# Shaping a minibinder against an ASCH domain protein

The target is an ASCH domain-containing protein from Candidatus Accumulibacter. Its site combines a strand running through Val58, a helical patch around Ala137, and loops bearing residues such as Val26, Phe49 and Ile140. The binder has 83 residues, with a short N-terminal strand and three helices. All structures and outcomes here are computed, and none has been tested experimentally.

Target sequence: MQTNTKPRVGYGQGWAETAEITGPVVRVRTGVTVQRGEYRGINGKPAAFVWRDEVTEVPAREIIVRVGREGAWLWEGRTRIDVRTAFPNNKEAARLVRSFQDWQRFFEKYYDANRPQRFFWGRYHQEGLSLARQLQAALIDVAVVRYQRPTEDPQAHAVEELDL

Starting binder: MLRFRGYQVEFSSDPEYLRGLYEILKSIAESLDPDNLEELSAKIIFYKFARKAAKLLKSKKEVKENSKIIKKLHKKWVKLSSQ

A model of the two together, with the target as the first chain:
Amino acid sequence: MQTNTKPRVGYGQGWAETAEITGPVVRVRTGVTVQRGEYRGINGKPAAFVWRDEVTEVPAREIIVRVGREGAWLWEGRTRIDVRTAFPNNKEAARLVRSFQDWQRFFEKYYDANRPQRFFWGRYHQEGLSLARQLQAALIDVAVVRYQRPTEDPQAHAVEELDL
Amino acid sequence: MLRFRGYQVEFSSDPEYLRGLYEILKSIAESLDPDNLEELSAKIIFYKFARKAAKLLKSKKEVKENSKIIKKLHKKWVKLSSQ
């Protein structure tokens, strides 16, 4: 299979290979303007780089924090996932596992299906959103984290997703 | 749309290449504004790339330094994102 190898020179405006002395080429995809430092632009001046890679328009991987039964708290689509398997070698994400497990166990211990409105959903979701923000920071380079109410929350019908 | 544009960084086992790459990545990360959420996101990403280069260089000191910075920036990211 032949790989679709793009030139190592810059892909966007402001890139100038003739000014690149000996250093490696750093490809920066579009979406966040990344500037300054020891980049060399045309005529040896530092330049802002915005690189476009035509194959980079794939949406970021989306994962969902949603409390469930039997230890569940993280999903991709309808599939329960384990953060350590899904994002191997990410110490920051792995450190959050215990906190999410404690958060999930709190739901299993105190939620009463016969009285769903007695569970303090507001405070529970504030804690869950705090953990989800920490997970988002840990996965900022590889995934978008979303937060959803479980179906057990009476408000799930009206507002399933909460903004981080 | 909640899309972070991907960043591509090519790594090599060549120590001279890795040293140059590390310095470039650190320079990029240091130049980003930590009080702007989008720039802070990129700042974290470039420090993670620099940490990977330091790991390949087998520099435990620089891996630890970048990890400490990343941890600090994660806390700031959480704070800014919740405002």

From here on, target residues are labelled as such; all others belong to the binder.

## The first strand and the helices

Trial 1 applies p.Gln8Glu, p.Trp77Phe and p.Ser82Ala to the starting design and comes out ahead in the prediction. Loop residue 8 moves from target Arg29 to target Arg27, forming a backbone hydrogen bond; its new negative charge plausibly suits these arginines. In helix 3, Phe77 keeps tryptophan's contacts with target Gln136, Ala137 and Ile140 but leaves target Arg133, which residue 82 still touches. The replacements are carried forward together.

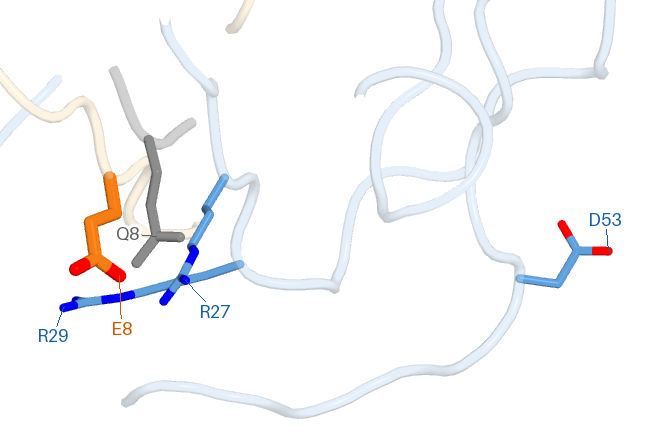
The p.Gln8Glu replacement near target Arg27 and Arg29, with the old side chain gray, the new one orange and target residues blue. Only one of the repeated predictions is pictured each time, with dashes for its possible hydrogen bonds; the text goes by what most predictions agree on, which may be fewer bonds.

Trial 2, with p.Ile24Gln, p.Ser27Thr, p.Leu32Phe and p.Ile44Val, ranks far lower than the best design so far and is discarded. In helix 1, residue 24 trades target Pro24 for target Ala48, Phe49 and Val50, while residue 27 loses target Tyr39. Phe32 reaches target Val9, and Val44 retains target Ile140. A polar amide may be poorly suited to the nonpolar surface that Gln24 meets.

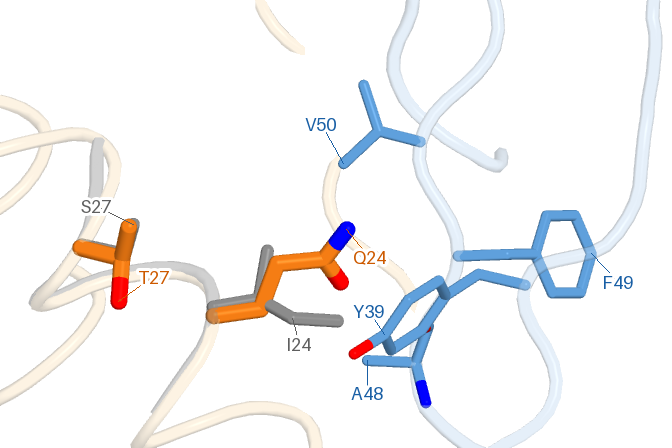
The p.Ile24Gln and p.Ser27Thr replacements near target Tyr39 and Phe49, with the old binder superimposed on the new pose.

Trial 3 introduces p.Phe4Arg, p.Arg5Leu, p.Gly20Met and p.Ser27Asn, and is predicted to strengthen binding. Where Phe4 lay against target Ile140, Arg4 pairs its backbone with target Val58, contacts target Ala60 and Val142, and hydrogen-bonds to the backbone of target Asp141. Leu5 settles against target Val32, and Met1 gains target Pro59. Met20 and Asn27 make no lasting contact, so strand pairing is the likeliest explanation. This becomes the best design so far.

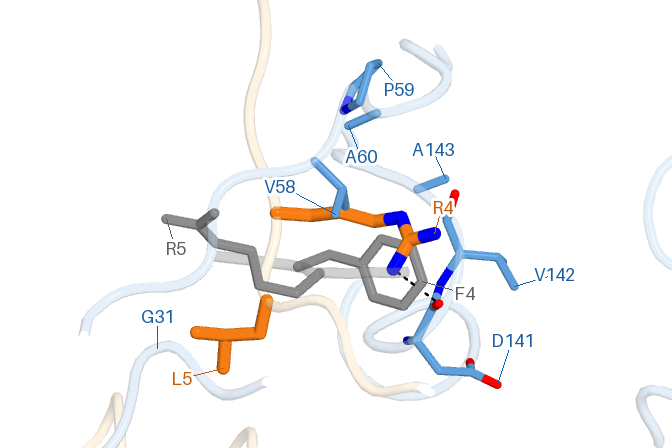
The p.Phe4Arg and p.Arg5Leu replacements beside target Val58, Ala60, Asp141 and Val142.

## The helical faces

In trial 4, p.Tyr17Phe, p.Ile24Gly, p.Asp33Glu and p.Ile45Leu fall far behind in the prediction and are dropped. Glycine removes the side chain that lay against target Tyr39 and Phe49, and may also destabilize helix 1. In helix 2, both Leu45 and the unchanged Ile44 lose target Ile140. Phe17 keeps target Pro24, and residue 33 stays clear of the interface. Lost hydrophobic burial could explain the result.

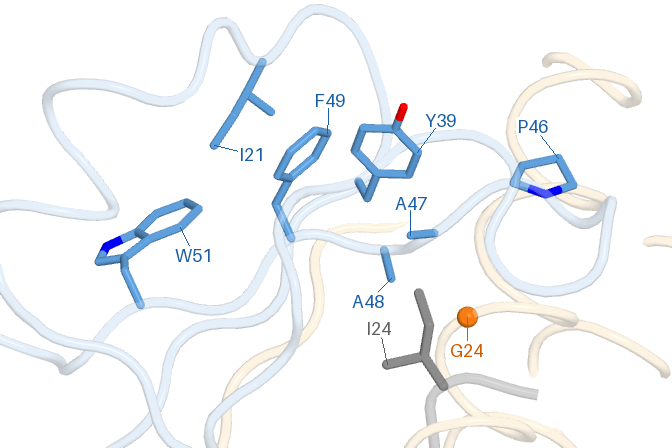
The p.Ile24Gly replacement opposite target Tyr39 and Phe49.

Trial 5 combines p.Gly6Trp, p.Tyr17Met, p.Leu21Tyr and p.Asn27Trp, and is predicted to weaken binding greatly. Trp27 spreads across target Lys6 to Val9, Tyr21 meets target Phe49, and Met17 leaves target Pro24 for target Ala47. Trp6 only brushes target Asp141, while Met1, Arg3 and Arg4 lose contacts along the target strand. The added bulk may displace the binder from that strand, and none of it is kept.

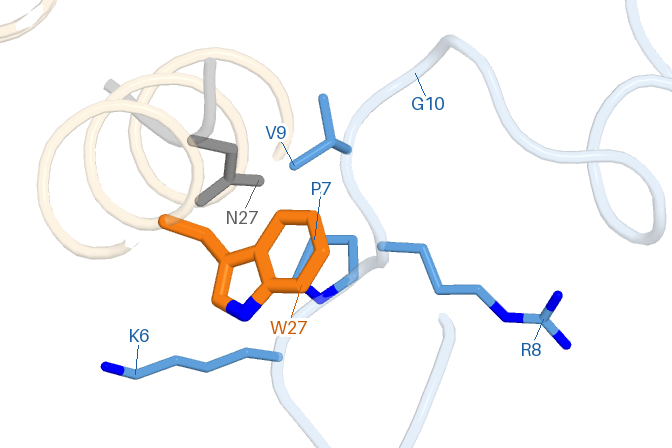
The p.Asn27Trp replacement beside target Lys6, Pro7, Arg8 and Val9.

With p.Tyr17Leu, p.His74Met and p.Phe77Met, trial 6 ranks lower and is set aside. Met74 keeps histidine's neighbours but cannot reproduce its hydrogen bond to the backbone of target Ala137. Met77 loses target Gln136, and Leu17 moves from target Pro24 to target Ala47. Arg51 also comes near target Lys91, a like charge. Flexible methionines may fit this helical patch less well than rings do.

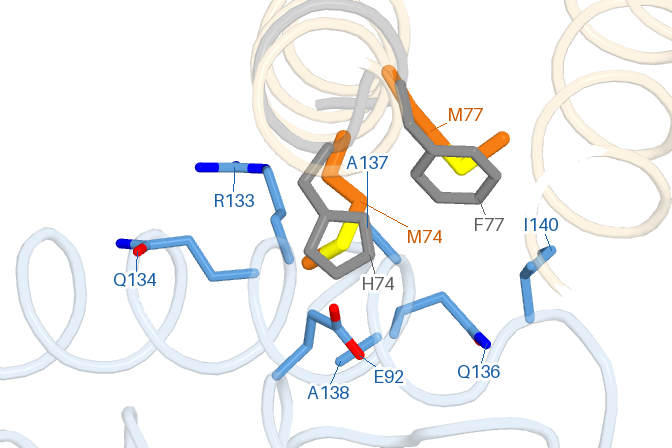
The p.His74Met and p.Phe77Met replacements near target Glu92, Gln136, Ala137 and Ile140.

Trial 7 makes p.Glu10Phe, p.Ile28Trp, p.Phe46Leu and p.Ser81Gln, which rank far lower and are rejected. The original residues only graze the target, with Ile28 near target Val34 and Phe46 near target Val28. The variant cannot be placed reliably on the target, so contacts offer no explanation.

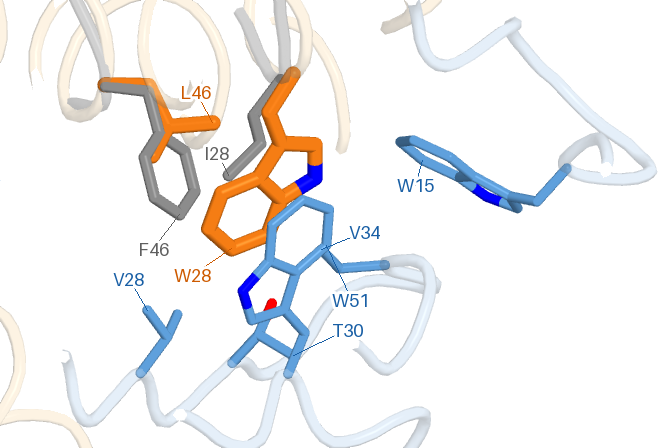
The p.Ile28Trp and p.Phe46Leu replacements near target Val28, Val34 and Trp51, with the variant superimposed on the earlier design's pose.

## The N-terminal segment and its surroundings

Trial 8 tests p.Leu2Phe, p.Glu23Pro, p.Leu32Glu and p.Ile45Val, and comes out far behind in the prediction. Phe2 preserves the backbone bond to target Ala60 but loses target Val144, and the shorter Val45 loses target Ile140. Neither Pro23 nor Glu32 engages the target, although proline could disrupt helix 1 by removing a backbone hydrogen-bond donor. The best design so far is unchanged.

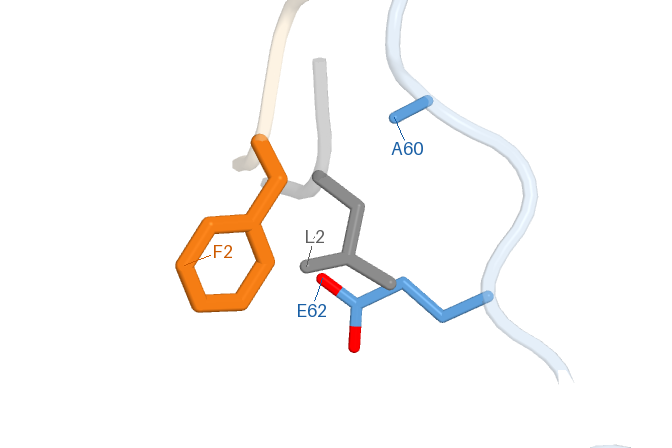
The p.Leu2Phe replacement beside target Ala60 and Glu62, with the old binder overlaid on the new pose.

In trial 9, p.Leu5Ile, p.Met20Pro and p.Glu38Asp rank about level with the best design so far, and are not adopted. Residue 5 exchanges target Val32 for target Val55, a similarly nonpolar partner. Pro20 reaches target Trp15, Asp38 sits away from the target, and Arg3 gains a hydrogen bond to the backbone of target Glu57. New contacts evidently need not improve the prediction.

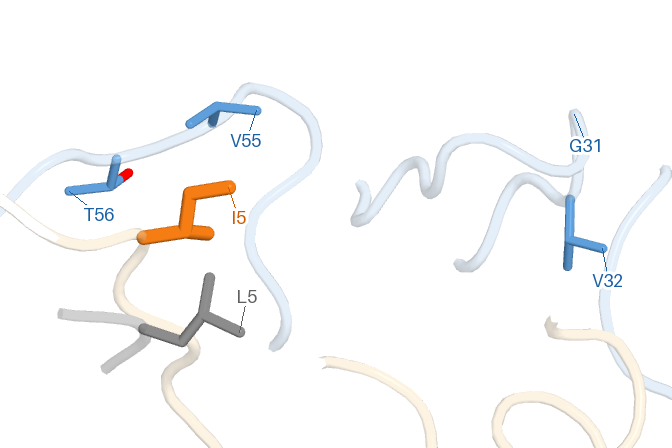
The p.Leu5Ile replacement near target Val32 and Val55.

Trial 10, comprising p.Arg4Leu, p.Glu8Arg, p.Glu39Arg and p.Ala42Glu, is predicted to weaken binding and is not retained. Leu4 still pairs with the backbone of target Val58, but its hydrocarbon side chain cannot hydrogen-bond to target Asp141. Arg8 gains a backbone bond to target Val28 while forfeiting glutamate's salt bridge to target Arg27. Residues 39 and 42 make little or no contact, so the lost polar interactions are plausible causes.

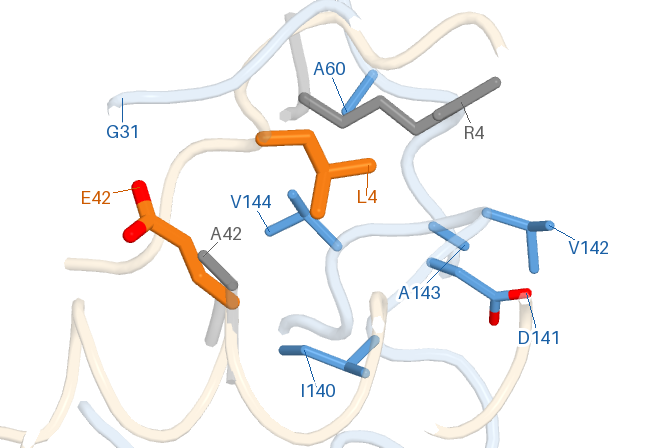
The p.Arg4Leu and p.Ala42Glu replacements with target Gly31, Ala60, Asp141 and Val142.

Trial 11 brings together p.Glu8Arg, p.Val9Ile, p.Glu10Leu and p.Glu39Arg, ranks far lower, and is also dropped. The salt bridge to target Arg27 disappears again. The loop finds different neighbours, with Ile9 against target Trp51 and Leu10 against target Pro7, while Arg39 remains without a partner. Removing negative charge probably disfavors the loop's position beside the target's arginines.

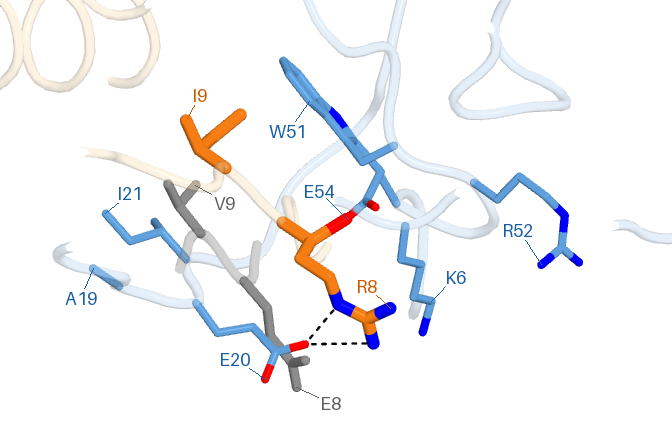
The p.Glu8Arg and p.Val9Ile replacements near target Lys6, Trp51 and Arg52.

In trial 12, p.Leu2Lys, p.Leu21Tyr, p.Ser31Phe and p.Glu38Pro come out ahead in the prediction. Lys2 keeps leucine's contacts and adds a hydrogen bond from its backbone to target Glu62, whose charge also complements lysine. Tyr21 lies against target Val25 and Val26, where leucine only skimmed the latter, and hydrogen-bonds to the backbone of target Val25. Phe31 covers target Val9; Pro38 makes no persistent contact. Tyr21 sat elsewhere in trial 5, so its value probably depends on the accompanying replacements. The whole set enters the best design so far.

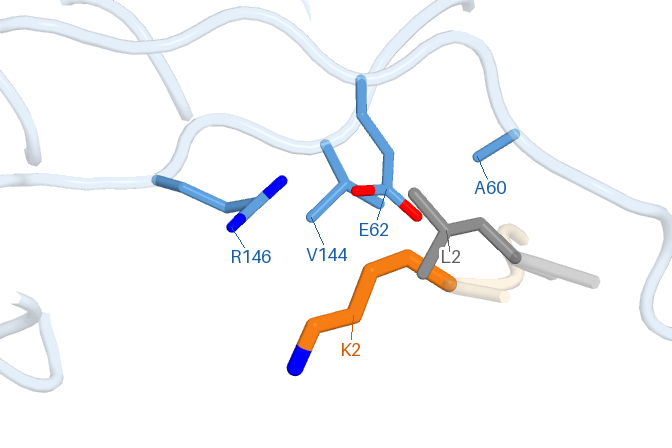
The p.Leu2Lys replacement beside target Ala60, Glu62 and Val144.

## Helix 1 and the loop before it

Trial 13 uses p.Tyr7Thr, p.Ile24Leu, p.Ile28Tyr and p.Phe46Ile, is predicted to weaken binding sharply, and is discarded. Leu24 loses target Val26, Tyr39 and Phe49, and Tyr28 moves from target Phe49 to target Trp51. Thr7 gives up target Thr30, Ile46 gives up target Val28, and even Lys2 loses its backbone bonds. Shape appears to matter here as well as hydrophobicity.

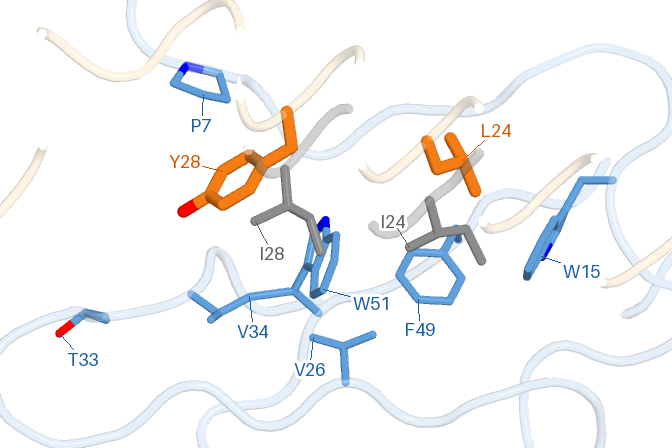
The p.Ile24Leu and p.Ile28Tyr replacements near target Val26, Phe49 and Trp51.

For trial 14, p.Arg4Phe, p.Glu16Ser, p.Tyr21Glu and p.Ile28Ala rank far lower and go no further. Phe4 loses both the strand pairing and the bond to target Asp141, and Lys2 releases target Ala60 and Glu62. Glu21 abandons target Val25 and Val26, while Ala28 no longer reaches target Phe49. Residue 16 is peripheral in either form. Weakening the strand and helix 1 together probably explains the size of the fall.

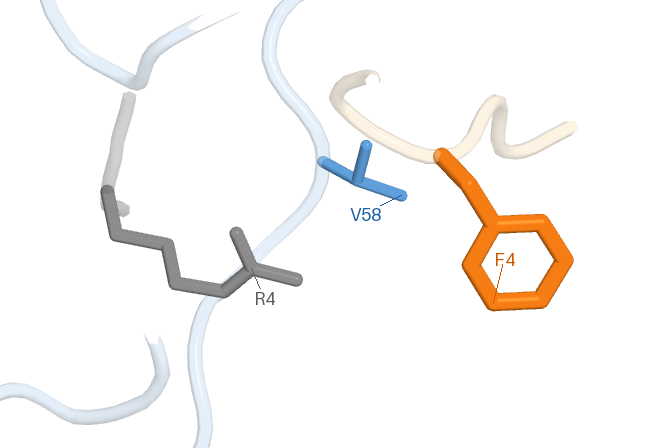
The p.Arg4Phe replacement beside target Val58, with the old binder superimposed on the new pose.

Trial 15, with p.Tyr7Trp, p.Glu8Asp and p.Ile45Val, finishes far behind in the prediction and is not kept. Trp7 moves from target Thr30 to target Arg29, and the shorter Asp8 loses glutamate's faint contacts. Val45 gains target Ile140, yet Lys2 again loses its hold on target Ala60 and Glu62. The changes may unsettle the N-terminal segment, though local contacts do not show how.

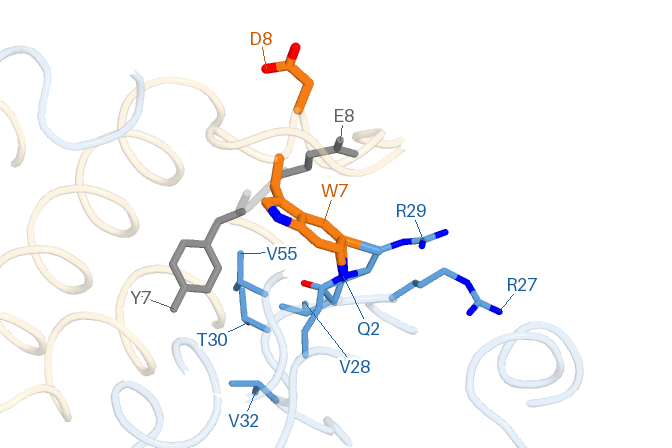
The p.Tyr7Trp and p.Glu8Asp replacements near target Arg27, Arg29 and Thr30.

Trial 16 makes p.Tyr7Val, p.Tyr17Met, p.Arg51His and p.Ala82Ser, ranks far lower, and is rejected. The binder adopts a different orientation, with Val7 leaving target Thr30 to touch target Val55 and bond to the backbone of target Asp141. Met17 loses target Pro24, and the shorter, usually neutral His51 loses the salt bridge to target Glu92. Ser82 retains target Arg133. The lost contacts may have helped orient the binder.

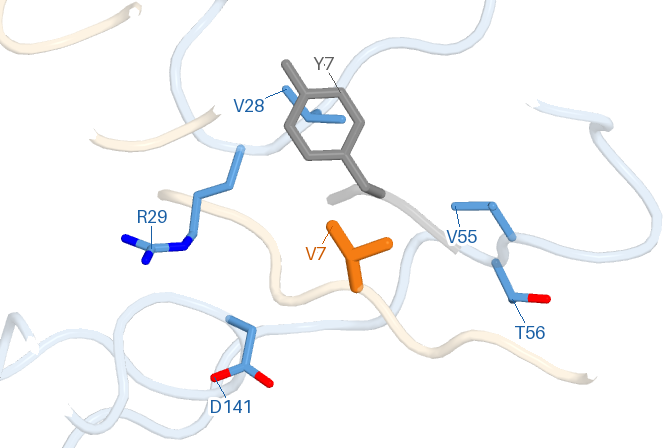
The p.Tyr7Val replacement near target Val55 and Asp141, with the old binder overlaid on the new pose.

## The complete interface

The best design overall comes from trial 12 and includes the replacements of trials 1 and 3. It ranks far higher than the start, and its interface is predicted with confidence.

Final binder: MKRRLGYEVEFSSDPEYLRMYYEILKNIAEFLDPDNLPELSAKIIFYKFARKAAKLLKSKKEVKENSKIIKKLHKKFVKLSAQ

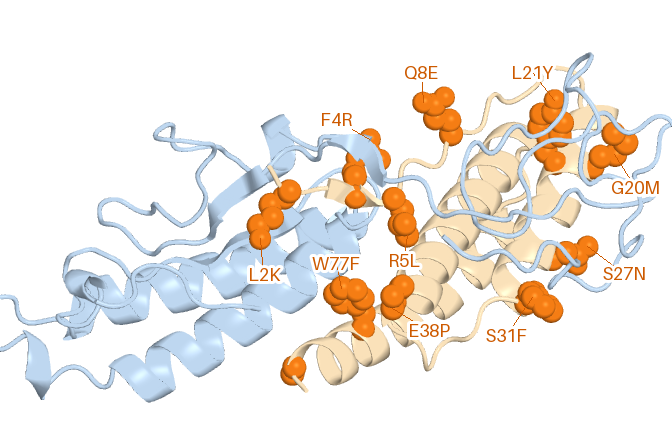
The final complex, with the target pale blue, the binder pale orange and side chains that differ from the start as orange spheres.

Every trial changes several residues, so preferences at single positions remain inferences. The predictions favor an N-terminal segment whose backbone pairs with target Thr56, Val58 and Ala60. Lys2 suits the neighbourhood of target Glu62, and Arg4 supplies a long hydrogen-bond donor for the backbone of target Asp141. The following loop does best with Tyr7 against target Thr30 and glutamates at 8 and 10, near target Arg27.

On helix 1, the favored side chains are aromatic or branched and nonpolar: Tyr17 for target Pro24, Tyr21 for target Val25 and Val26, Ile24 and Ile28 for target Phe49, and Phe31 for target Val9. Helix 2 offers nonpolar Ile44 to target Ile140 and Phe46 to target Val28, with positive Lys48 and Arg51 facing target Asp141 and Glu92. Helix 3 sets the rings of His74 and Phe77 around target Ala137.

The predictions disfavor combinations that put a nonpolar residue at 4, tryptophan at 6, or arginine at 8, as well as those that replace Tyr7, Tyr17, Ile24, Ile28 or Ile45. Above all, they favor added contacts that leave the strand pairing intact.